Designing a nanobody against a DUF61 family protein

The chemical problem at this site was to cover exposed hydrophobic side chains while also satisfying the hydroxyls, charges and loop backbone around them. The target was a DUF61 family protein from a Candidatus Bathyarchaeota archaeon, possibly one domain of it, and the binder was a 121-residue nanobody. All structures and binding effects described here were computed, and none was measured.

Target sequence: MNEEETRALLDFCLSLRNSLDNLISRLAPIKSIAELQAKIPSELKDLLTFEEDSRFFYVKPHQILGSETFARLLDLIKSFSGEYISAGKASHFRVPRGA

Starting nanobody: EVQLVESGGGTVQPGGSLRLSCEVSGTFSSIIFAGWDRQAPGKQRELVATIDSDGDAQYADSVKGRFAISRDKDKNTVYLEMNNLKPEDTAVYYCDVVYRPRGGLSVGRSWGQGTQVTVSS

Backbone model:
């Protein structure tokens, strides 16, 4: 298998893994802010402020994040079906609230 | 695989200016987040500036007002404009990116070998 075929297969496998993780997240949504906080490593929580409304849990950095920390946090948020919202000073991560 | 090449370092007098460049190459869908760190001899690596996918920049207090981070999405290049340089800015400067790989849940991360900046009178 040449390099191009190997890369294509890897891309497919990574895409399939992504789809499975999304399905799993929909089946076990986060239902409380305490549950969310328990799933985030303590060293990351020290950098964050947590808020919520009826639709979302909000994860807001209270200091500038380096790329390593940003990447770890983004991966965690995505595993909860969350996303990063770029809004200047109001930039944050958010996680859908389970019913 | 993603590779970063930093350039633009050098020796300048206090008050001088330099522009660092970080060219990102390889296989990826997009650059989500980028930043510059620096490490002076005998000191811990410290965060200098970051920029996200929409161009929102953040800076360490020690460089705010003197440094400007930017990016060129067409060239996949991240820049650090450094003005009014001081001897305490002497360090190796590292570019660091978070990227979206094709077809994956986990984001990718890559960093460069660094470029030396020396501010001396």
């Amino acid at each position: 298998m040449n390099e191009e075929e190997t890369r294509a297969l890897l891309d497919f496998c990574l895409s399939l893994r992504n789809s499975l993780d999304n399905l799993i997240s929909r089946l076990a949504p986060i239902k409380s802010i305490a549950e969310l906080q328990a799933k985030i490593p303590s060293e990351l929580k020290d950098l964050l402020t947590f808020e919520e409304d009826s639709r979302f849990f909000y994860v807001k950095p209270h200091q500038i994040l380096g790329s390593e920390t940003f990447a770890r946090l983004l991966d965690l948020i995505k595993s909860f079906s969350g996303e990063y919202i770029s809004a200047g000073k109001a930039s944050h991560f958010r996680v859908p609230r389970g019913a | 695989e993603v590779q970063l090449v930093e350039s633009g370092g050098g020796t300048v007098q206090p008050g001088g200016s330099l522009r660092l460049s970080c060219e990102v190459s390889g296989t990826f869908s997009s650059i989500i987040f980028a930043g510059w760190d620096r490490q002076a001899p005998g000191k811990q690596r410290e965060l200098v500036a970051t920029i996200d996918s929409d161009g929102d920049a953040q800076y360490a207090d020690s460089v705010k007002g003197r440094f400007a981070i930017s990016r060129d999405k067409d060239k996949n290049t991240v820049y650090l404009e450094m003005n009014n340089l001081k001897p305490e800015d002497t360090a190796v400067y590292y570019c660091d990116v978070v990227y979206r790989p094709r077809g994956g849940l986990s984001v990718g991360r890559s960093w460069g070998q660094g470029t030396q900046v020396t501010v001396s009178s």

Numbering runs sequentially along each chain, without an antibody scheme. The site comprised a target helix carrying Ser67, Glu68, Phe70, Ala71, Leu74, Asp75 and Lys78, the loop before it (Ile64 to Gly66), and a strand and loop running from Tyr84 to Ser91. Each trial made one or two swaps in the parent sequence, meaning the best design up to that point, and was compared with it.

1. V107R replaced a CDR3 valine that lay against the target's Ala71 and Leu74 and hydrogen-bonded to Asp75 through its backbone. The swap was predicted to destabilize the complex and was dropped. No reliable binding pose emerged. A long, charged arginine probably suited this nonpolar patch poorly, despite the aspartate nearby.

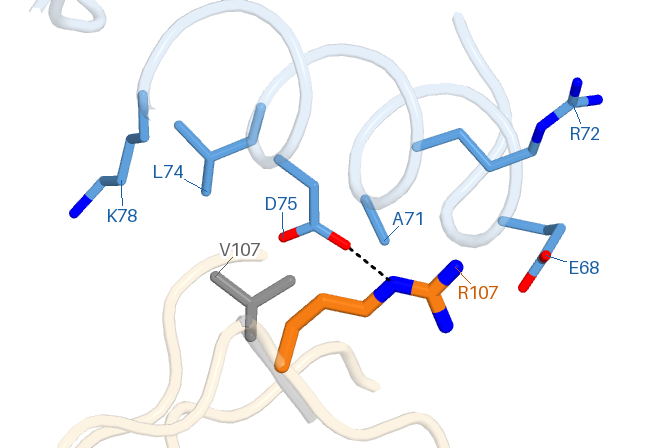
V107R near the target's Ala71, Leu74 and Asp75, with the old side chain gray, the new one orange and target residues blue. In every panel, a dashed line is a polar contact in that particular model; only those that persist from model to model count as bonds in the text.

2. L105E changed a CDR3 leucine that touched the target's Arg17 and Asn18 and made a backbone hydrogen bond to Lys78. Predicted stability was essentially unchanged, so the parent sequence stayed. Glu105 kept the backbone bond but lost the other contacts, which suggests they mattered little. Framework Leu47 also gained contact with the target's Leu65.

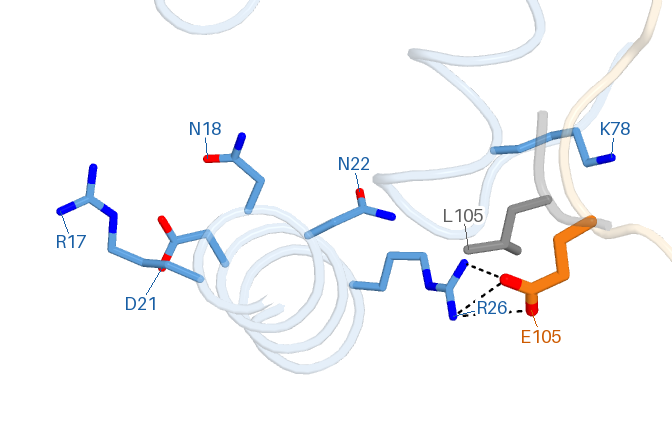
L105E with the target's Arg17, Asn18 and Lys78.

3. F33N removed a CDR1 ring that rested on the target's Ser67 and Phe70. This was predicted to destabilize the complex, and Phe33 stayed. The variant could not be placed with confidence, plausibly because a small polar amide could not cover Phe70 as the ring had.

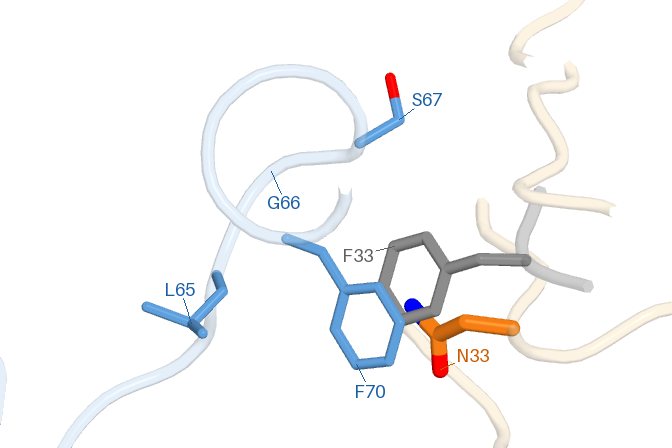
F33N beside the target's Ser67 and Phe70.

4. F33G took away the same side chain, leaving nothing to meet the target's Ser67 and Phe70. The predicted destabilization was large, and the swap was discarded. The pose was again uncertain. Glycine presumably left a cavity and loosened the backbone, which would explain why it fared worse than asparagine.

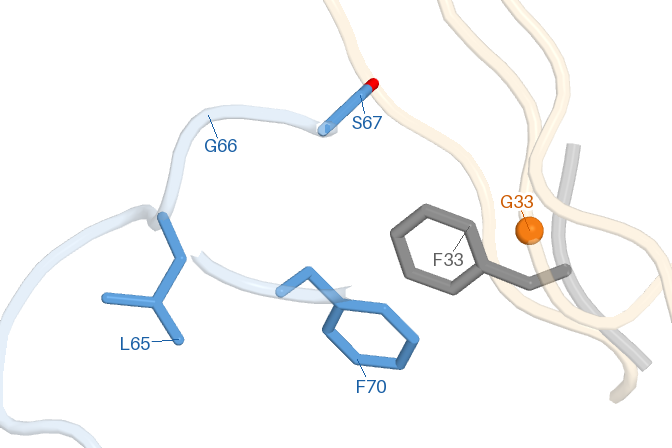
F33G with the target's Leu65, Gly66, Ser67 and Phe70.

5. I32P and D96G were made together. Ile32 in CDR1 had covered the target's Phe70 and Leu74, while Asp96 at the base of CDR3 had touched and hydrogen-bonded to Ser67. The pair was predicted to destabilize the complex severely and was dropped. No dependable pose resulted. Lost hydrophobic contact, a lost hydrogen bond or altered backbone shape could each have contributed.

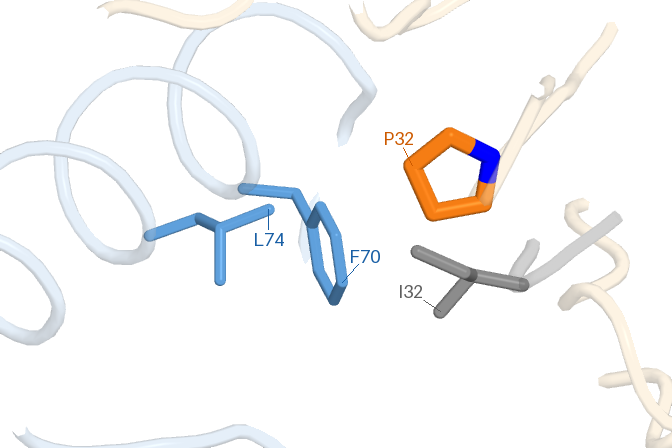
I32P next to the target's Phe70 and Leu74.

6. D52K reversed the charge of a CDR2 aspartate that sat against the target's Tyr84 and hydrogen-bonded to both Tyr84 and Ser86. A large destabilization was predicted, so Asp52 was retained. The variant had no trustworthy pose. A short carboxylate can accept hydrogen bonds from hydroxyls, and the longer lysine, a donor, probably could not reproduce that arrangement.

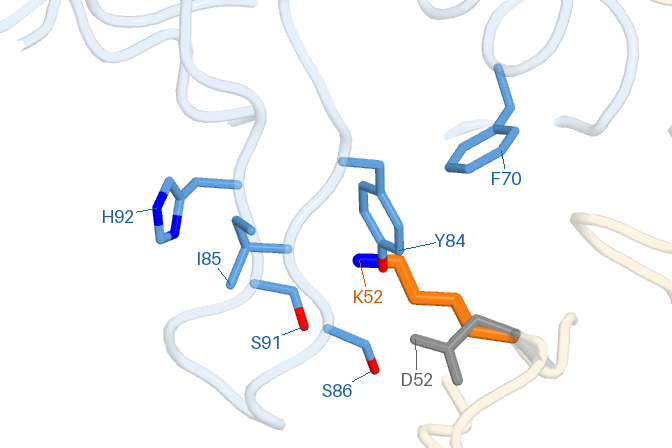
D52K laid onto the earlier design's pose, near the target's Tyr84 and Ser86.

7. D96F and G103L enlarged two CDR3 residues. Asp96 had hydrogen-bonded to the target's Ser67, whereas Gly103 only grazed Asp11, Leu14 and Ser15. Together the swaps were predicted to destabilize the complex, and neither was kept. The binding pose was unresolved. Crowding at Ser67 and lost loop flexibility were both possible causes.

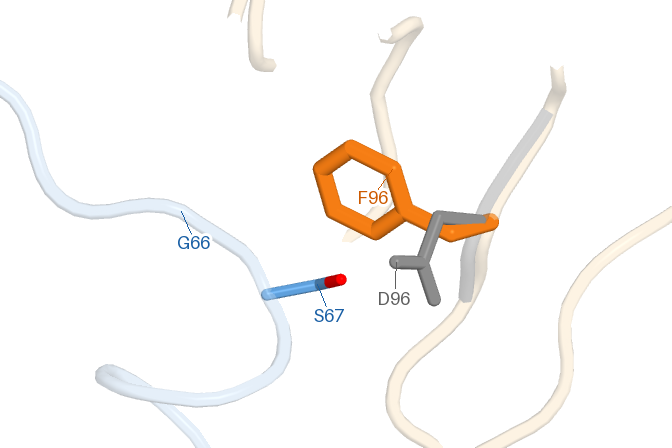
D96F laid onto the earlier design's pose, beside the target's Gly66 and Ser67.

8. D56Y replaced a CDR2 aspartate that touched the target's Gly88 and hydrogen-bonded to its backbone and to Ser86. The swap was predicted to stabilize the complex, and this variant became the parent sequence. Tyr56 gave up those hydrogen bonds and lay against Gly88 and Lys89. Glycine leaves the backbone accessible to a flat ring, and lysine offers a nonpolar stalk, so the added coverage likely outweighed the lost bonds.

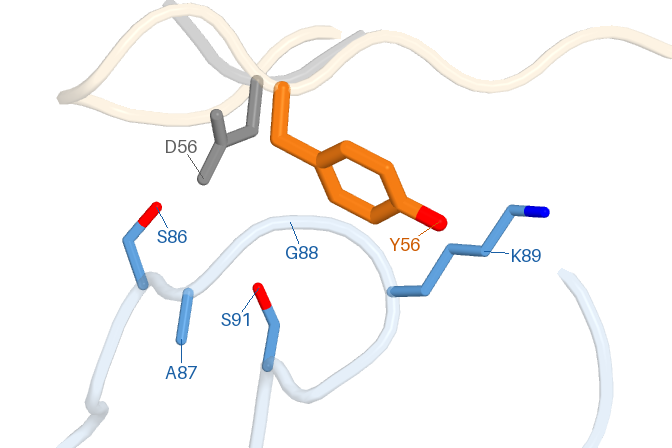
D56Y at the target loop bearing Ser86, Gly88 and Lys89.

9. F33Y and L105D came together. Phe33 rested on the target's Ser67 and Phe70, and Leu105 by now made only its backbone bond to Lys78. The combination was predicted to stabilize the complex, and both swaps were carried forward. Tyr33 kept the ring contacts and added a hydrogen bond to the backbone of the target's Leu65, while Asp105 formed a salt bridge with Lys78. The binder's Asp96 switched to a backbone bond with Ser67, and its Val107 gained contact with Lys78 but lost the bond to Asp75. Either swap could have supplied the benefit.

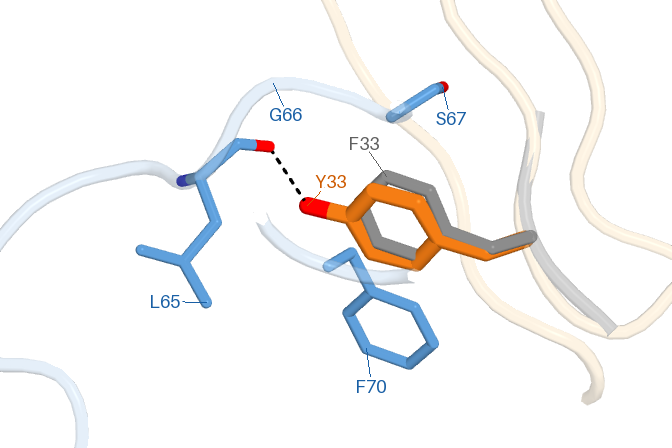
F33Y with the target's Leu65, Ser67 and Phe70.

10. D105E lengthened the acidic side chain that paired with the target's Lys78. The prediction showed no appreciable change in stability, and Asp105 stayed. Glu105 made a backbone hydrogen bond to Lys78 in place of the salt bridge, and the binder's Asp54 regained a bond to Ser86. Unless that bond compensated, the salt bridge was probably worth little.

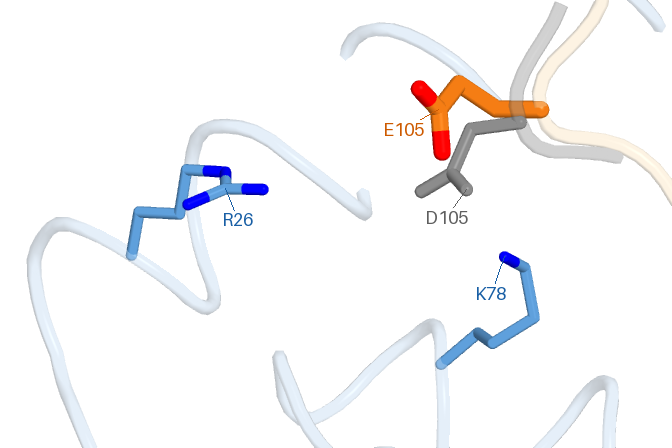
D105E near the target's Arg26 and Lys78.

11. Y33F and Y56D restored two starting residues. Tyr33 had bonded to the target's Leu65 backbone and touched Ser67 and Phe70, while Tyr56 had covered Gly88 and Lys89. The reversal was predicted to destabilize the complex greatly, and both tyrosines stayed. Phe33 kept the ring contacts without the hydrogen bond, Asp56 recovered its original bonds but left Lys89, and Asp96 lost its backbone bond to Ser67. Asp105 was still present, so the tyrosines seemed more important than that acid, although their separate shares remained unclear.

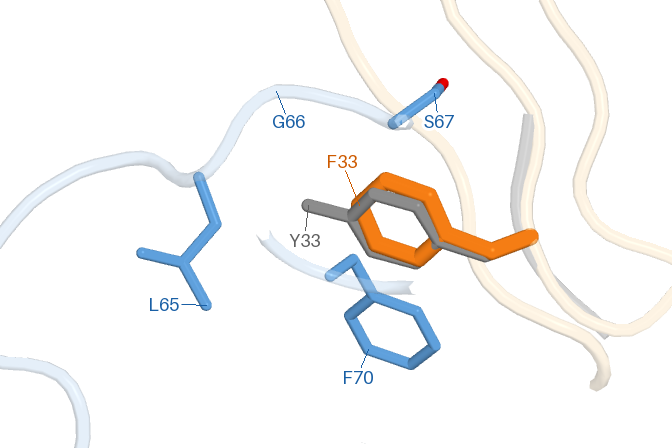
Y33F beside the target's Leu65, Ser67 and Phe70.

12. D96L put a nonpolar side chain of similar size where the aspartate touched the target's Ser67 and bonded to it through the backbone. Destabilization was predicted, and the swap was set aside. Leu96 still touched Ser67, but without the bond. Elsewhere the binder gained hydrogen bonds from the Gly35 backbone to Ser67 and from Ser53 to Ser86, plus a salt bridge from Arg109 to Glu68. These gains did not rescue it, perhaps because Ser67 needed a polar neighbor at position 96.

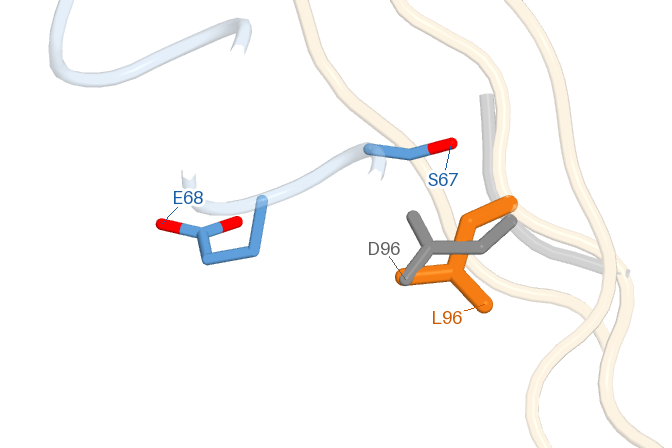
D96L with the target's Ser67 and Glu68.

13. Q58I exchanged a CDR2 glutamine that leaned on the target's Ile64 for a branched hydrophobic residue. It was predicted to destabilize the complex, leaving the parent sequence as it was. Ile58 touched Ile64 too, so the contacts did not explain the loss.

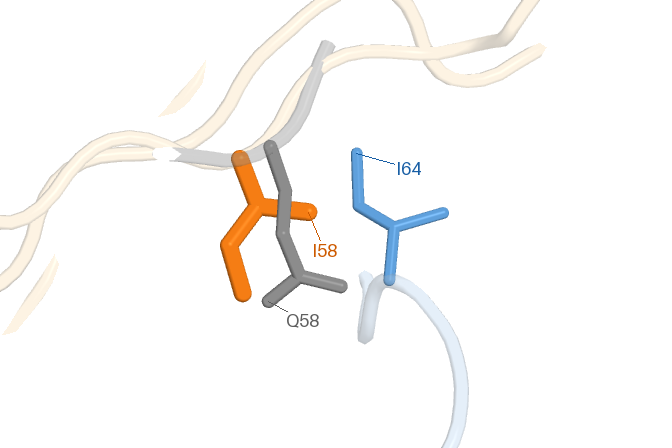
Q58I next to the target's Ile64.

14. Y56K replaced the ring lying over the target's Gly88 and Lys89 with a flexible, positive side chain. The complex was predicted to be strongly destabilized, and Tyr56 remained. No convincing pose was found. Lysine probably lost the flat contact surface and, unlike the original aspartate, also repelled Lys89.

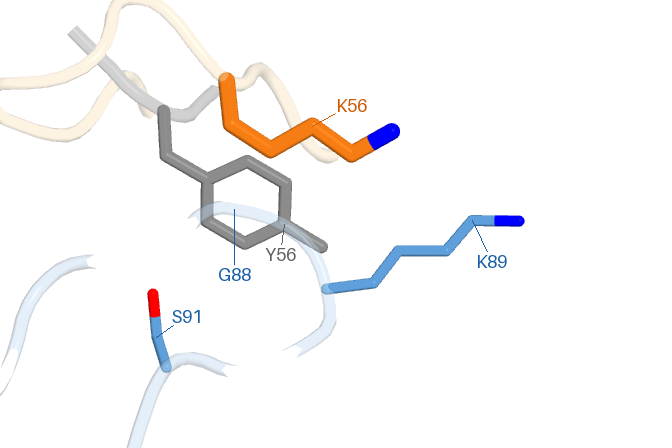
Y56K near the target's Gly88, Lys89 and Ser91.

15. V98F enlarged a CDR3 valine nestled against the target's Ser67, Phe70 and Ala71. This swap was predicted to destabilize the complex sharply and was not kept. Its pose could not be established. The valine likely filled the available space already, leaving no room for a ring.

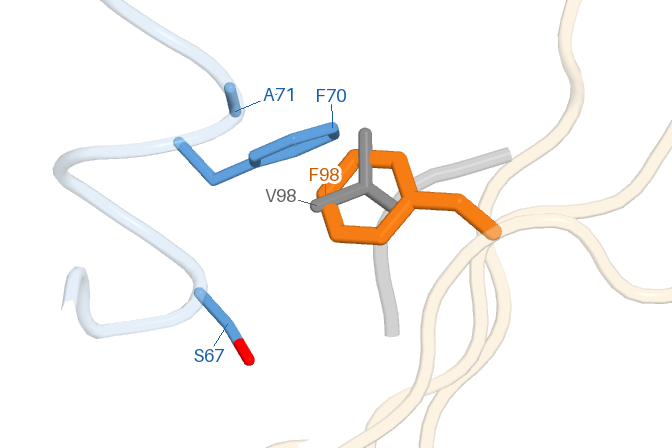
V98F with the target's Ser67, Phe70 and Ala71.

16. R109Y changed a CDR3 arginine that touched the target's Glu68 without forming a salt bridge. Stabilization was predicted, and the variant became the parent sequence. Tyr109 spread across Ser67, Glu68 and Ala71. The binder's Gly35 gained a backbone bond to Ser67, and Asp96 returned from a backbone bond to a side-chain bond with that serine. Broader coverage of the start of the helix probably counted for more than an opposite charge near Glu68.

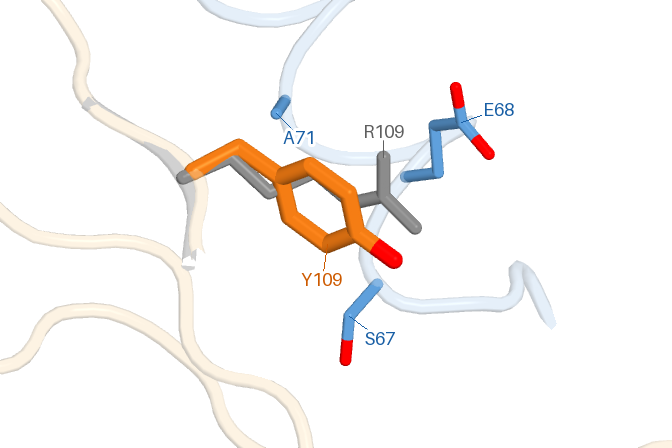
R109Y near the target's Ser67, Glu68 and Ala71, with the old binder laid onto the new pose.

17. D96K reversed the charge of the aspartate that touched and hydrogen-bonded to the target's Ser67. The swap was predicted to destabilize the complex, so Asp96 was kept. Lys96 scarcely reached Ser67 and made no hydrogen bond to it. As with leucine, the likely cost was losing a short polar partner for the serine.

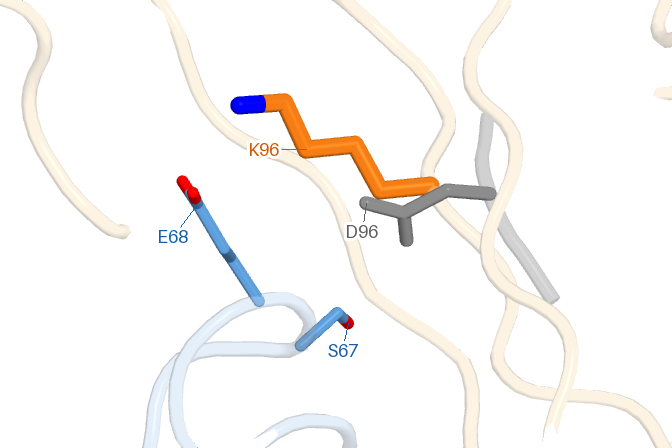
D96K beside the target's Ser67 and Glu68.

The best design came from trial 16 and carried F33Y, D56Y, L105D and R109Y. Its complex was predicted to be far more stable than the starting one, and its interface was modelled with confidence.

Final nanobody: EVQLVESGGGTVQPGGSLRLSCEVSGTFSSIIYAGWDRQAPGKQRELVATIDSDGYAQYADSVKGRFAISRDKDKNTVYLEMNNLKPEDTAVYYCDVVYRPRGGDSVGYSWGQGTQVTVSS

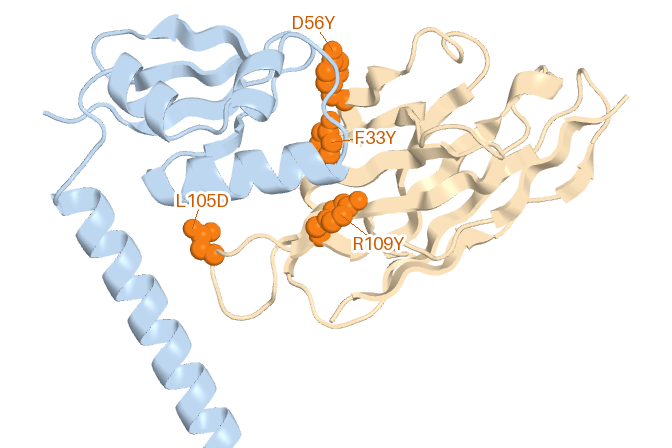
The whole final complex, with the target pale blue, the binder pale orange and side chains that differ from the start as orange spheres.

For this target, the predictions favored aromatic rings at three binder positions: tyrosine at 33 against the target's Phe70 and the Leu65 backbone, at 56 over Gly88 and Lys89, and at 109 across Ser67, Glu68 and Ala71. They favored compact hydrophobic residues along the helix, namely Val98, Val107 and probably Ile32, which was never changed alone. The target's hydroxyls were best served by short acids, with Asp52 facing Tyr84 and Ser86 and Asp96 facing Ser67. Glutamine was preferred to isoleucine at 58, while position 105 appeared tolerant.

The predictions argued against positive side chains at binder positions 52, 56, 96 and 107, small residues at 33, leucine at 96 and a bulky ring at 98. Overall, they favored covering the target's shallow surfaces with rings while preserving the close fit and polar partners around Ser67 and Tyr84.